Fitting a nanobody to a bacterial DUF2158 domain

The site on this bacterial DUF2158 domain-containing protein poses a mixed chemical problem. A helical stretch offers mostly nonpolar side chains, while the neighbouring strands carry arginine, glutamine and serine. A nanobody must cover the greasy surface and also compensate any polar groups that it takes away from water.

Target sequence: MEYSIGEIVQLKSGGPQMTVQRIIGSDSFNLIIKAADEFMKTQGFKEGDIVCQWFNGNKLESGTFKAEGLKKPE

Starting nanobody sequence: QWQLVESGGGLVQAGGSLRLSCTASGFTVSDYFMGWYRQTAGNEREWVAFIFPNGGTYYADSVKGRFTISRDNAKNTVYLQMNSLKPEDTAVYYCATFDVLLGTLLSWGQGTPVTVSS

Modelled complex:
């Protein structure tokens, strides 16, 4: 399953719609993103994991998810 | 207010060493993703070294083995030890902090110039 930056996704188990902001290990435009990806890998994340943002009321939240646990909304 | 102040730049001959310092106020350096970048006369920005909250580091290929990033939490200061300097290392060096999840730059200093003569 491939996702693109800016796409709207949801967890397969439910919950809010989320915007894809970044994909760990995708082609990066600068060294900041490469360094961020290396840090995330030291924290147990893997290439292909999806960084998303969403609103919880007025609060902007973010999280990183396995692509296998996401779906496109219908 | 978040502030970052760089120091330690100067003129050095090729093969020499310099140690840059970056002292922060308004936030704690060990809580953030900190890095050094440099900018040449052509205005190209090049990131060179990063230090993570957990103490891990990451280096650009152009400086691996020559530069070392570190920090002193008691002084709220990040360092860049630059060894085996080359004329191509000539640049203004900036300390910065950024959001690791989004990869966005949050704050940076005014820079400290480094000139490496041949």
């Amino acid at each position: 399953m491939e996702y693109s930056i800016g796409e709207i996704v949801q967890l397969k188990s439910g919950g809010p719609q989320m915007t894809v902001q970044r994909i760990i290990g995708s082609d990066s435009f600068n060294l900041i993103i490469k360094a961020a990806d290396e840090f995330m890998k030291t924290q147990g994340f893997k290439e292909g994991d999806i960084v998303c943002q969403w609103f919880n009321g007025n609060k902007l939240e973010s999280g990183t998810f396995k692509a296998e646990g996401l779906k496109k909304p219908e | 207010q978040w502030q970052l102040v760089e120091s330690g730049g100067g003129l050095v001959q090729a093969g020499g060493s310099l140690r840059l310092s970056c002292t922060a106020s308004g936030f704690t350096v060990s809580d953030y993703f900190m890095g050094w970048y440099r900018q040449t006369a052509g205005n190209e920005r090049e990131w060179v070294a990063f230090i993570f909250p957990n103490g891990g580091t990451y280096y650009a290929d152009s400086v691996k083995g020559r530069f070392t990033i570190s920090r002193d939490n008691a002084k709220n200061t990040v360092y860049l030890q630059m060894n085996s300097l080359k004329p191509e290392d000539t640049a203004v060096y900036y300390c910065a902090t950024f959001d690791v999840l989004l990869g966005t730059l949050l704050s940076w200093g005014q820079g400290t110039p480094v000139t490496v003569s041949s």

Every structure and outcome here is computed, and none comes from a binding measurement. Numbering runs sequentially along each chain and follows no antibody scheme. Each round makes substitutions in the template, the best nanobody design so far. At the start, its CDR1, CDR2 and framework W47 lie against the target's helical stretch, while CDR3 touches both helix and strands.

Round 1 changes F to I at position 50 in CDR2 and V to T at position 100 in CDR3. The pair is predicted to be harmless, with no real gain, so the template stays. F50 covers target L31, I32 and A35, whereas I50 reaches only A35. V100 rests on target A36 and F39, whereas T100 just grazes R22 and A36. The contacts do not explain why thinner packing costs so little.

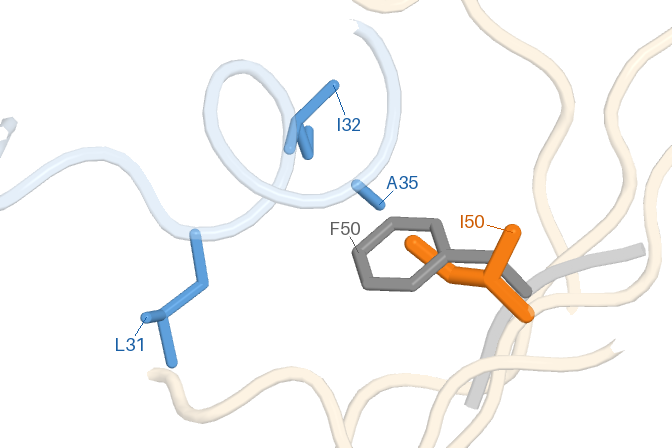
F to I at position 50 beside target L31, I32 and A35, with the old side chain gray, the new one orange and target residues blue. Each close-up shows one of several predicted models, with close polar atoms joined by dashes; the text goes by what most predictions agree on, which may be fewer bonds.

Round 2 changes F to L at position 98 and G to A at position 103, both in CDR3, and is expected to enhance affinity. L98 keeps the contact with target I32. Where glycine only brushes target I32 and I33, alanine sits against both and R22, suggesting that its methyl fills a small gap. Binder V100 also gains target M40, and binder L101 gains target S62. Both substitutions enter the template.

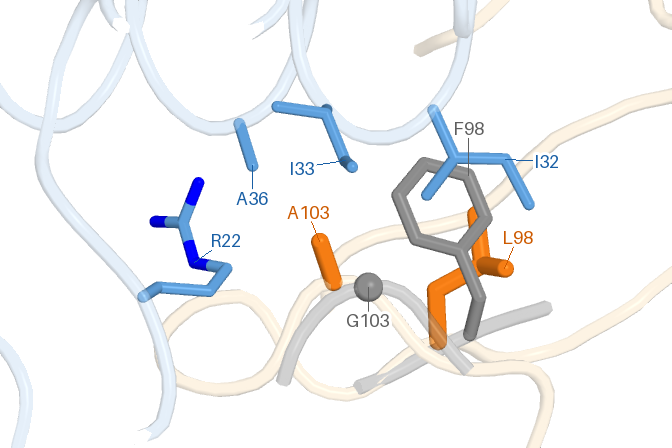
G to A at position 103 and F to L at position 98, with target R22, I32, I33 and A36.

Round 3 changes F to Y at position 33 in CDR1, N to Q at position 54 and L to N at position 102. Binding is predicted to weaken greatly. In the template, F33 covers target A35 and A36, and L102 lies against target Q21 and Q53. Added polarity may spoil this packing, but the variant has no reliable pose to inspect.

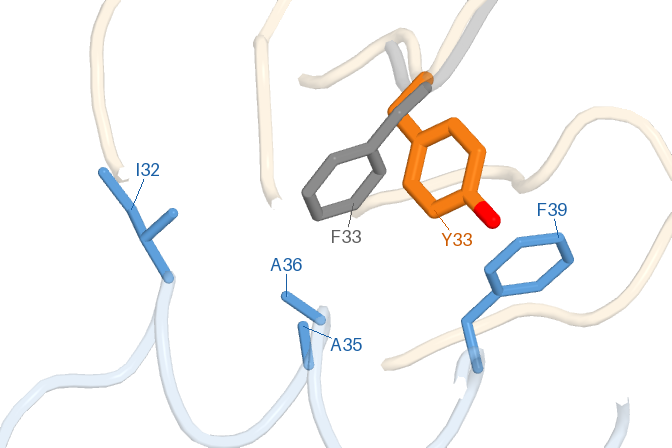
F to Y at position 33, overlaid on the earlier pose, with target I32, A35, A36 and F39.

Round 4 combines F to M at position 52, V to Q at position 100 and A to M at position 103. The set is predicted to be very harmful, and its placement is uncertain. Template V100 meets target A36, F39 and M40, a nonpolar patch that probably suits a long amide poorly, though the other substitutions may share the blame.

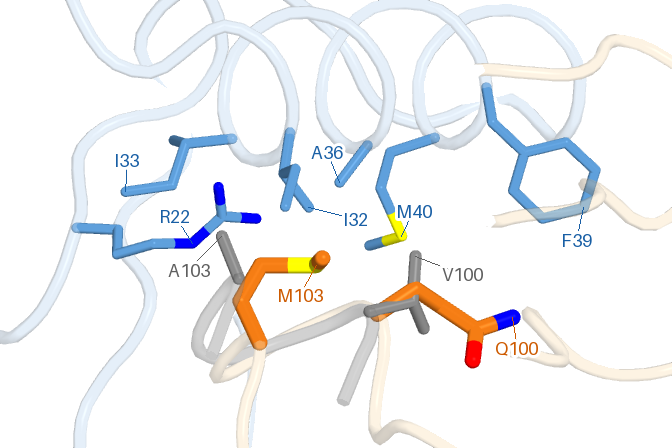
A to M at position 103 and V to Q at position 100, with target R22, I32, I33, A36, F39 and M40.

In round 5, L to I at position 98 and T to R at position 104 are predicted to improve binding. Locally, little changes: position 98 still leans on target I32, and position 104 still skims it. Elsewhere, binder F52 gains target E38 and binder N54 hydrogen bonds to target T42, while binder A103 loses target I32. The benefit may come from a small resettling of the interface. This becomes the template.

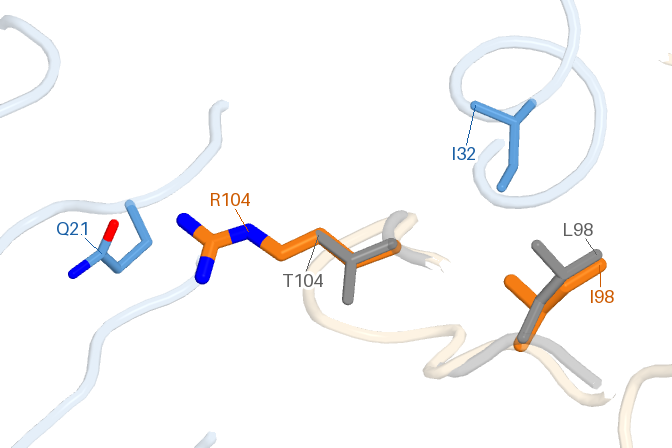
L to I at position 98 and T to R at position 104, with target Q21 and I32.

Round 6 changes V to L at position 100 and R to Y at position 104, and is expected to reduce affinity sharply. L100 keeps target F39 but loses A36, M40 and the backbone hydrogen bond to R22 that valine makes in the template. Y104, like arginine, hardly reaches target I32. Leucine is also nonpolar, so shape may matter at position 100.

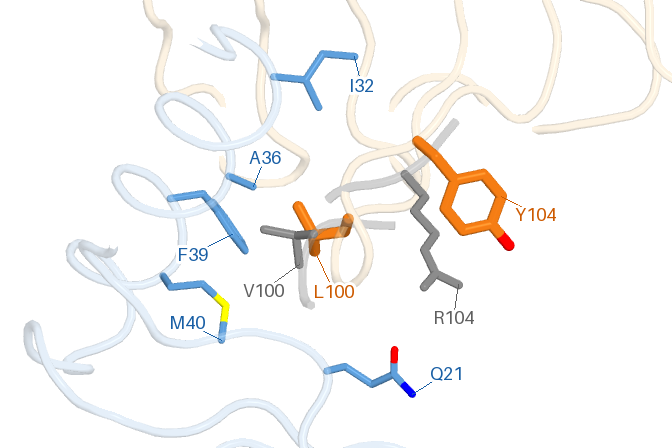
V to L at position 100 and R to Y at position 104, with target Q21, I32, A36, F39 and M40.

Round 7 pairs F to W at position 33 with F to M at position 50, and is predicted to impair binding severely. The two template rings cover target L31, I32, A35 and A36. A larger indole and a flexible thioether may fit this surface badly, but no dependable pose emerges.

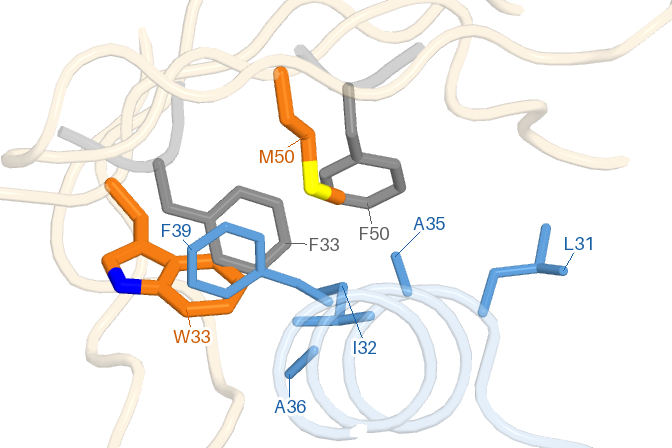
F to W at position 33 and F to M at position 50, with target L31, I32, A35, A36 and F39.

Round 8, with Y to F at position 59 and A to Q at position 103, is predicted to be very harmful. Position 59 loses only a marginal touch on target L31. Q103 keeps target I33 but loses R22, and binder V100 parts from target R22, F39 and M40. The longer side chain at 103 may displace CDR3.

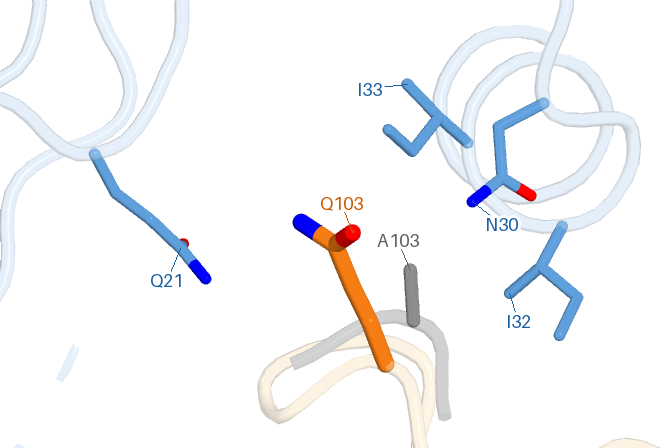
A to Q at position 103, with the old binder overlaid on the new pose, beside target Q21, N30, I32 and I33.

Round 9 changes F to M at position 52 and Y to W at position 58, both in CDR2. Much weaker binding is predicted. M52 holds target F39 but drops E38. Y58 spans target L31, K34, A35 and E38, while tryptophan meets only L31, so the bigger ring covers less of the helix.

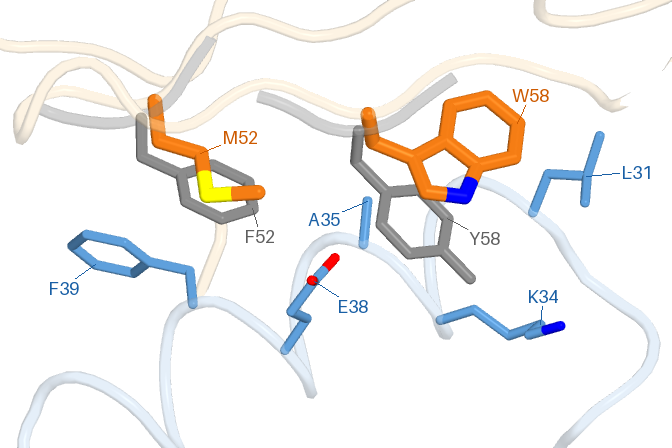
Y to W at position 58 and F to M at position 52, with target L31, K34, A35, E38 and F39.

Round 10 changes P to V at position 53, A to Y at position 103 and R to V at position 104. Affinity is expected to fall steeply. Y103 adds contact with target Q21 and a hydrogen bond to R22, but position 53 leaves target F39, and V104 has no lasting partner. Binder V100 again loses target R22, F39 and M40, so the new contacts seem to come at its expense.

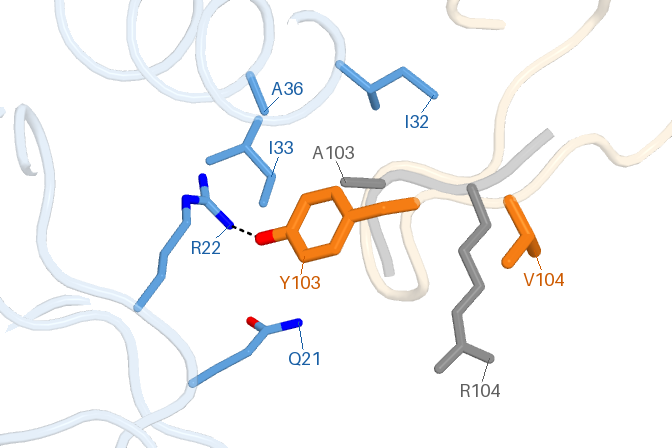
A to Y at position 103 and R to V at position 104, with the old binder overlaid on the new pose, beside target Q21, R22, I32 and I33.

In round 11, P to W at position 53, N to L at position 54 and A to F at position 103 are predicted to weaken binding greatly. Leucine cannot reproduce the asparagine's hydrogen bond to target T42, and the new rings may crowd target F39, R22 and I33. The pose is too uncertain to confirm this.

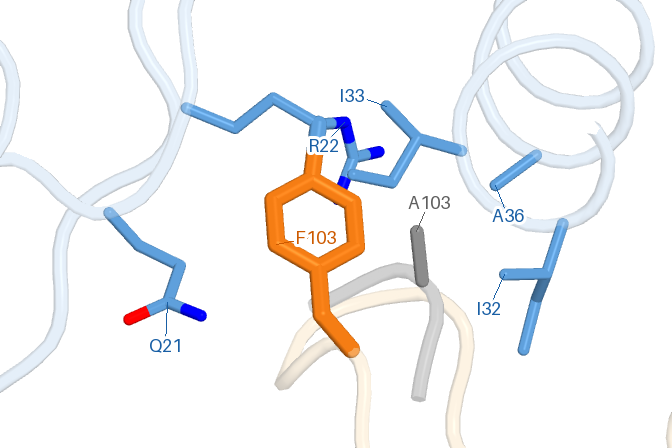
A to F at position 103, with target Q21, R22, I32, I33 and A36.

Round 12 changes F to H at position 52, L to W at position 102 and R to Y at position 104, and is predicted to be very harmful. Template F52 lies on target E38 and F39, and template L102 on target Q21 and Q53. The variant cannot be placed reliably, leaving the cause open.

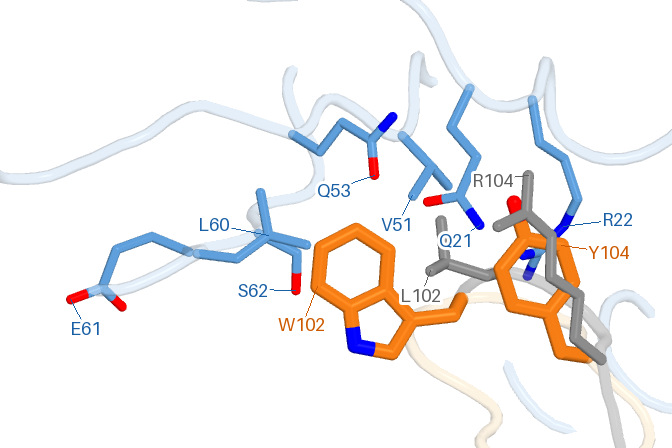
L to W at position 102 and R to Y at position 104, with target Q21, R22, V51, Q53 and S62.

Round 13 combines F to I at position 50 with F to Y at position 52, and is expected to reduce affinity greatly. I50 keeps the phenylalanine's partners. Y52 loses target E38 but hydrogen bonds to the backbone of A35. Meanwhile, binder N54 and V100 lose their hydrogen bonds to target T42 and R22. Since the starting template tolerates I50, tyrosine is the likelier cause.

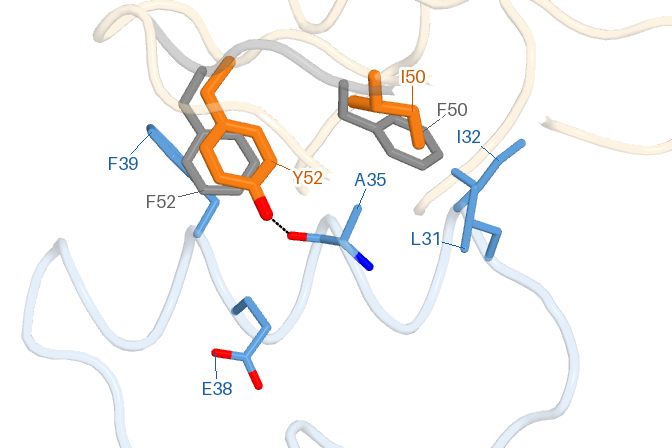
F to I at position 50 and F to Y at position 52, with target L31, I32, A35, E38 and F39.

Round 14 changes F to M at position 33, F to N at position 52 and L to V at position 101. Together they are predicted to strengthen binding. M33 still covers target A35 and A36. N52 gives up target E38, keeps F39 and hydrogen bonds to the A35 backbone, perhaps fitting more easily than tyrosine. V101 retains target M40 and its backbone bond to R22 but releases S62. Binder R104 gains a hydrogen bond to target Q21, while binder V100 loses target M40. All three substitutions join the template, with none separately credited.

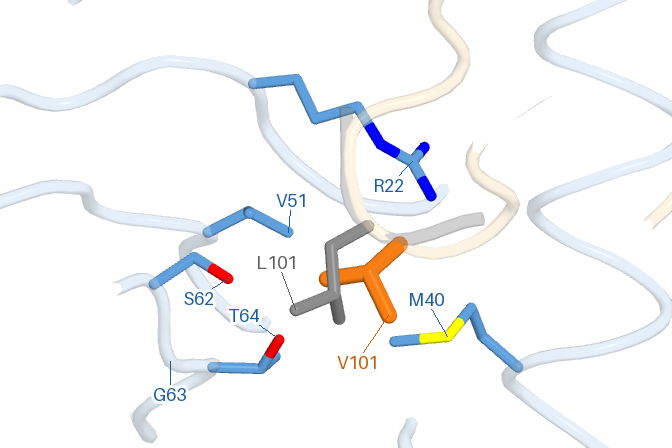
L to V at position 101, with target R22, M40, V51, S62, G63 and T64.

In round 15, V to D at position 100 and L to A at position 102 are predicted to impair binding severely. D100 loses target A36, and A102 trades packing against target Q21 and Q53 for a backbone hydrogen bond to Q21. The hydrogen bonds from binder N52 and R104 disappear. A carboxylate beside nonpolar surface is probably costly to desolvate.

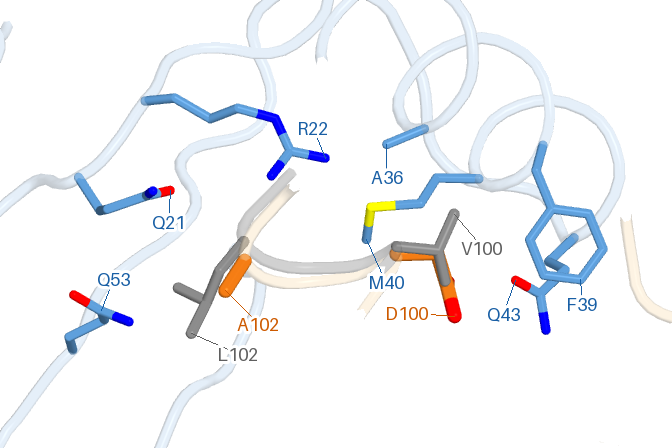
V to D at position 100 and L to A at position 102, with target Q21, R22, A36, F39 and Q53.

Round 16 changes V to I at position 100 and A to L at position 103, and is predicted to be harmful. Both positions keep their partners, and I100 adds target M40. However, binder N54, V101 and L102 lose target T42, M40 and Q21, respectively, as though extra bulk shifts the loops.

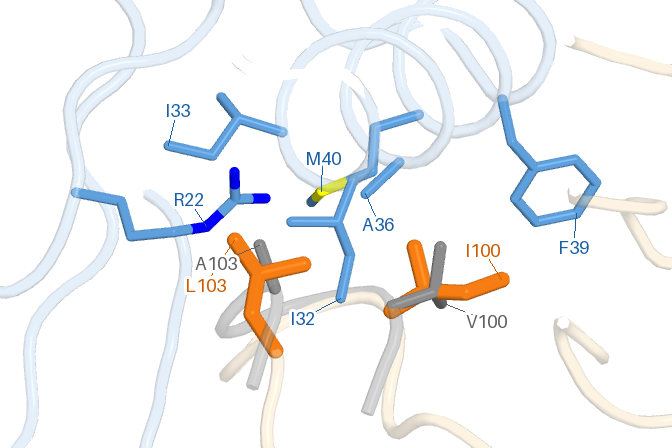
V to I at position 100 and A to L at position 103, with target R22, I33, A36, F39 and M40.

Round 17 changes M to K at position 33 and P to I at position 53. A large loss of affinity is expected, and no trustworthy pose results. Lysine would bring charge to target A35 and A36, where methionine sits, and removing proline may loosen the loop beside target F39.

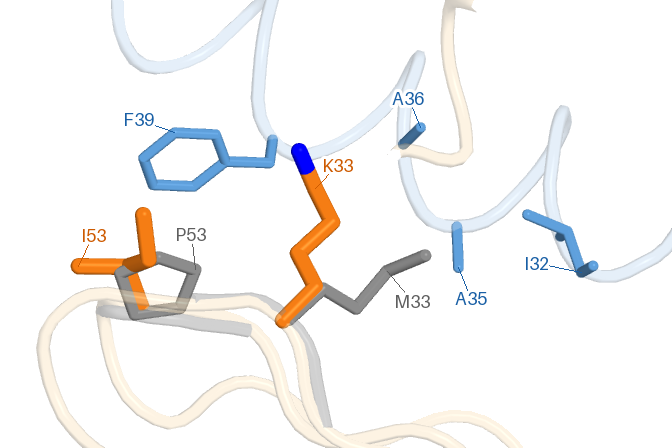
M to K at position 33 and P to I at position 53, overlaid on the earlier pose, with target I32, A35, A36 and F39.

Round 18, with V to R at position 100 and V to W at position 101, is predicted to weaken binding greatly. W101 keeps the valine's contacts and adds target F45. R100 retains only target F39, losing A36 and the backbone bond to R22, which may outweigh that gain.

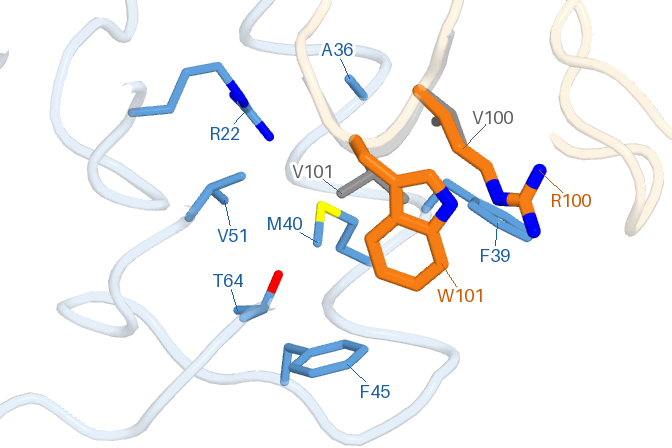
V to W at position 101 and V to R at position 100, with target R22, A36, F39, M40 and F45.

Round 19 pairs Y to W at position 58 with V to I at position 100, and is predicted to impair binding. W58 exchanges target A35 and E38 for L31. I100 again gains target M40 as binder V101 loses it, and binder N52 and N54 lose their hydrogen bonds, suggesting a less well seated CDR2.

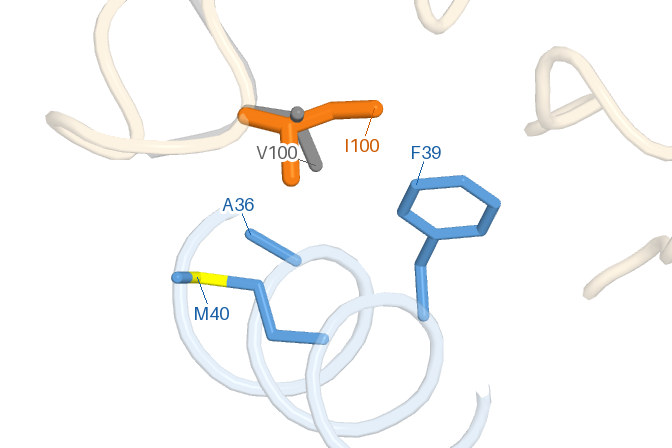
V to I at position 100, with target A36, F39 and M40.

The best design overall is the round 14 template, carrying M33, N52, I98, V101, A103 and R104. It is predicted to bind far better than the start, although its modelled interface is only moderately confident.

Final nanobody sequence: QWQLVESGGGLVQAGGSLRLSCTASGFTVSDYMMGWYRQTAGNEREWVAFINPNGGTYYADSVKGRFTISRDNAKNTVYLQMNSLKPEDTAVYYCATIDVVLARLLSWGQGTPVTVSS

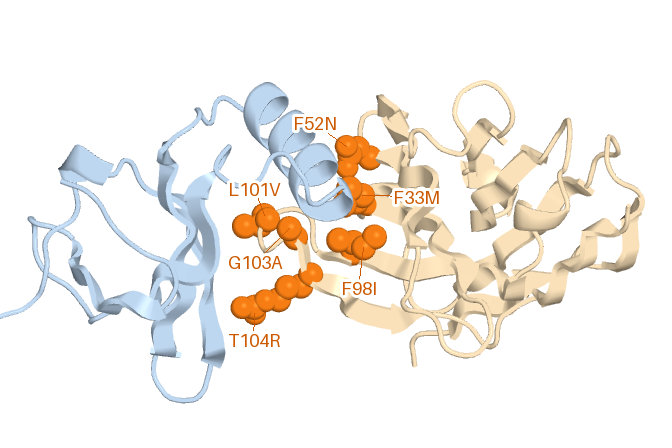
The final complex, with the target pale blue, the binder pale orange and side chains that differ from the start as orange spheres.

Because substitutions always come in groups, preferences at single positions are inferences. Along the target helix, the predictions favor nonpolar cover: binder W47, F50 and I98 around target I32, M33 over target A35 and A36, and P53 against target F39. At binder position 58, they favor tyrosine over tryptophan. Compact amides suit binder positions 52 and 54, where they hydrogen bond to the target's A35 backbone and T42.

In CDR3, the predictions favor valines at positions 100 and 101, whose backbones bond to target R22 while their side chains cover A36, F39 and M40. Binder L102 lies over target Q21 and Q53, a small A103 fits against target R22 and I33, and R104 offers target Q21 a polar partner. Position 100 appears to tolerate threonine, which shares valine's shape, but every variant with a larger or charged residue there fares worse, as does every variant with more than alanine at 103. Overall, the predictions favor keeping this loop compact and avoiding bulk that wins a local contact while unseating its neighbours.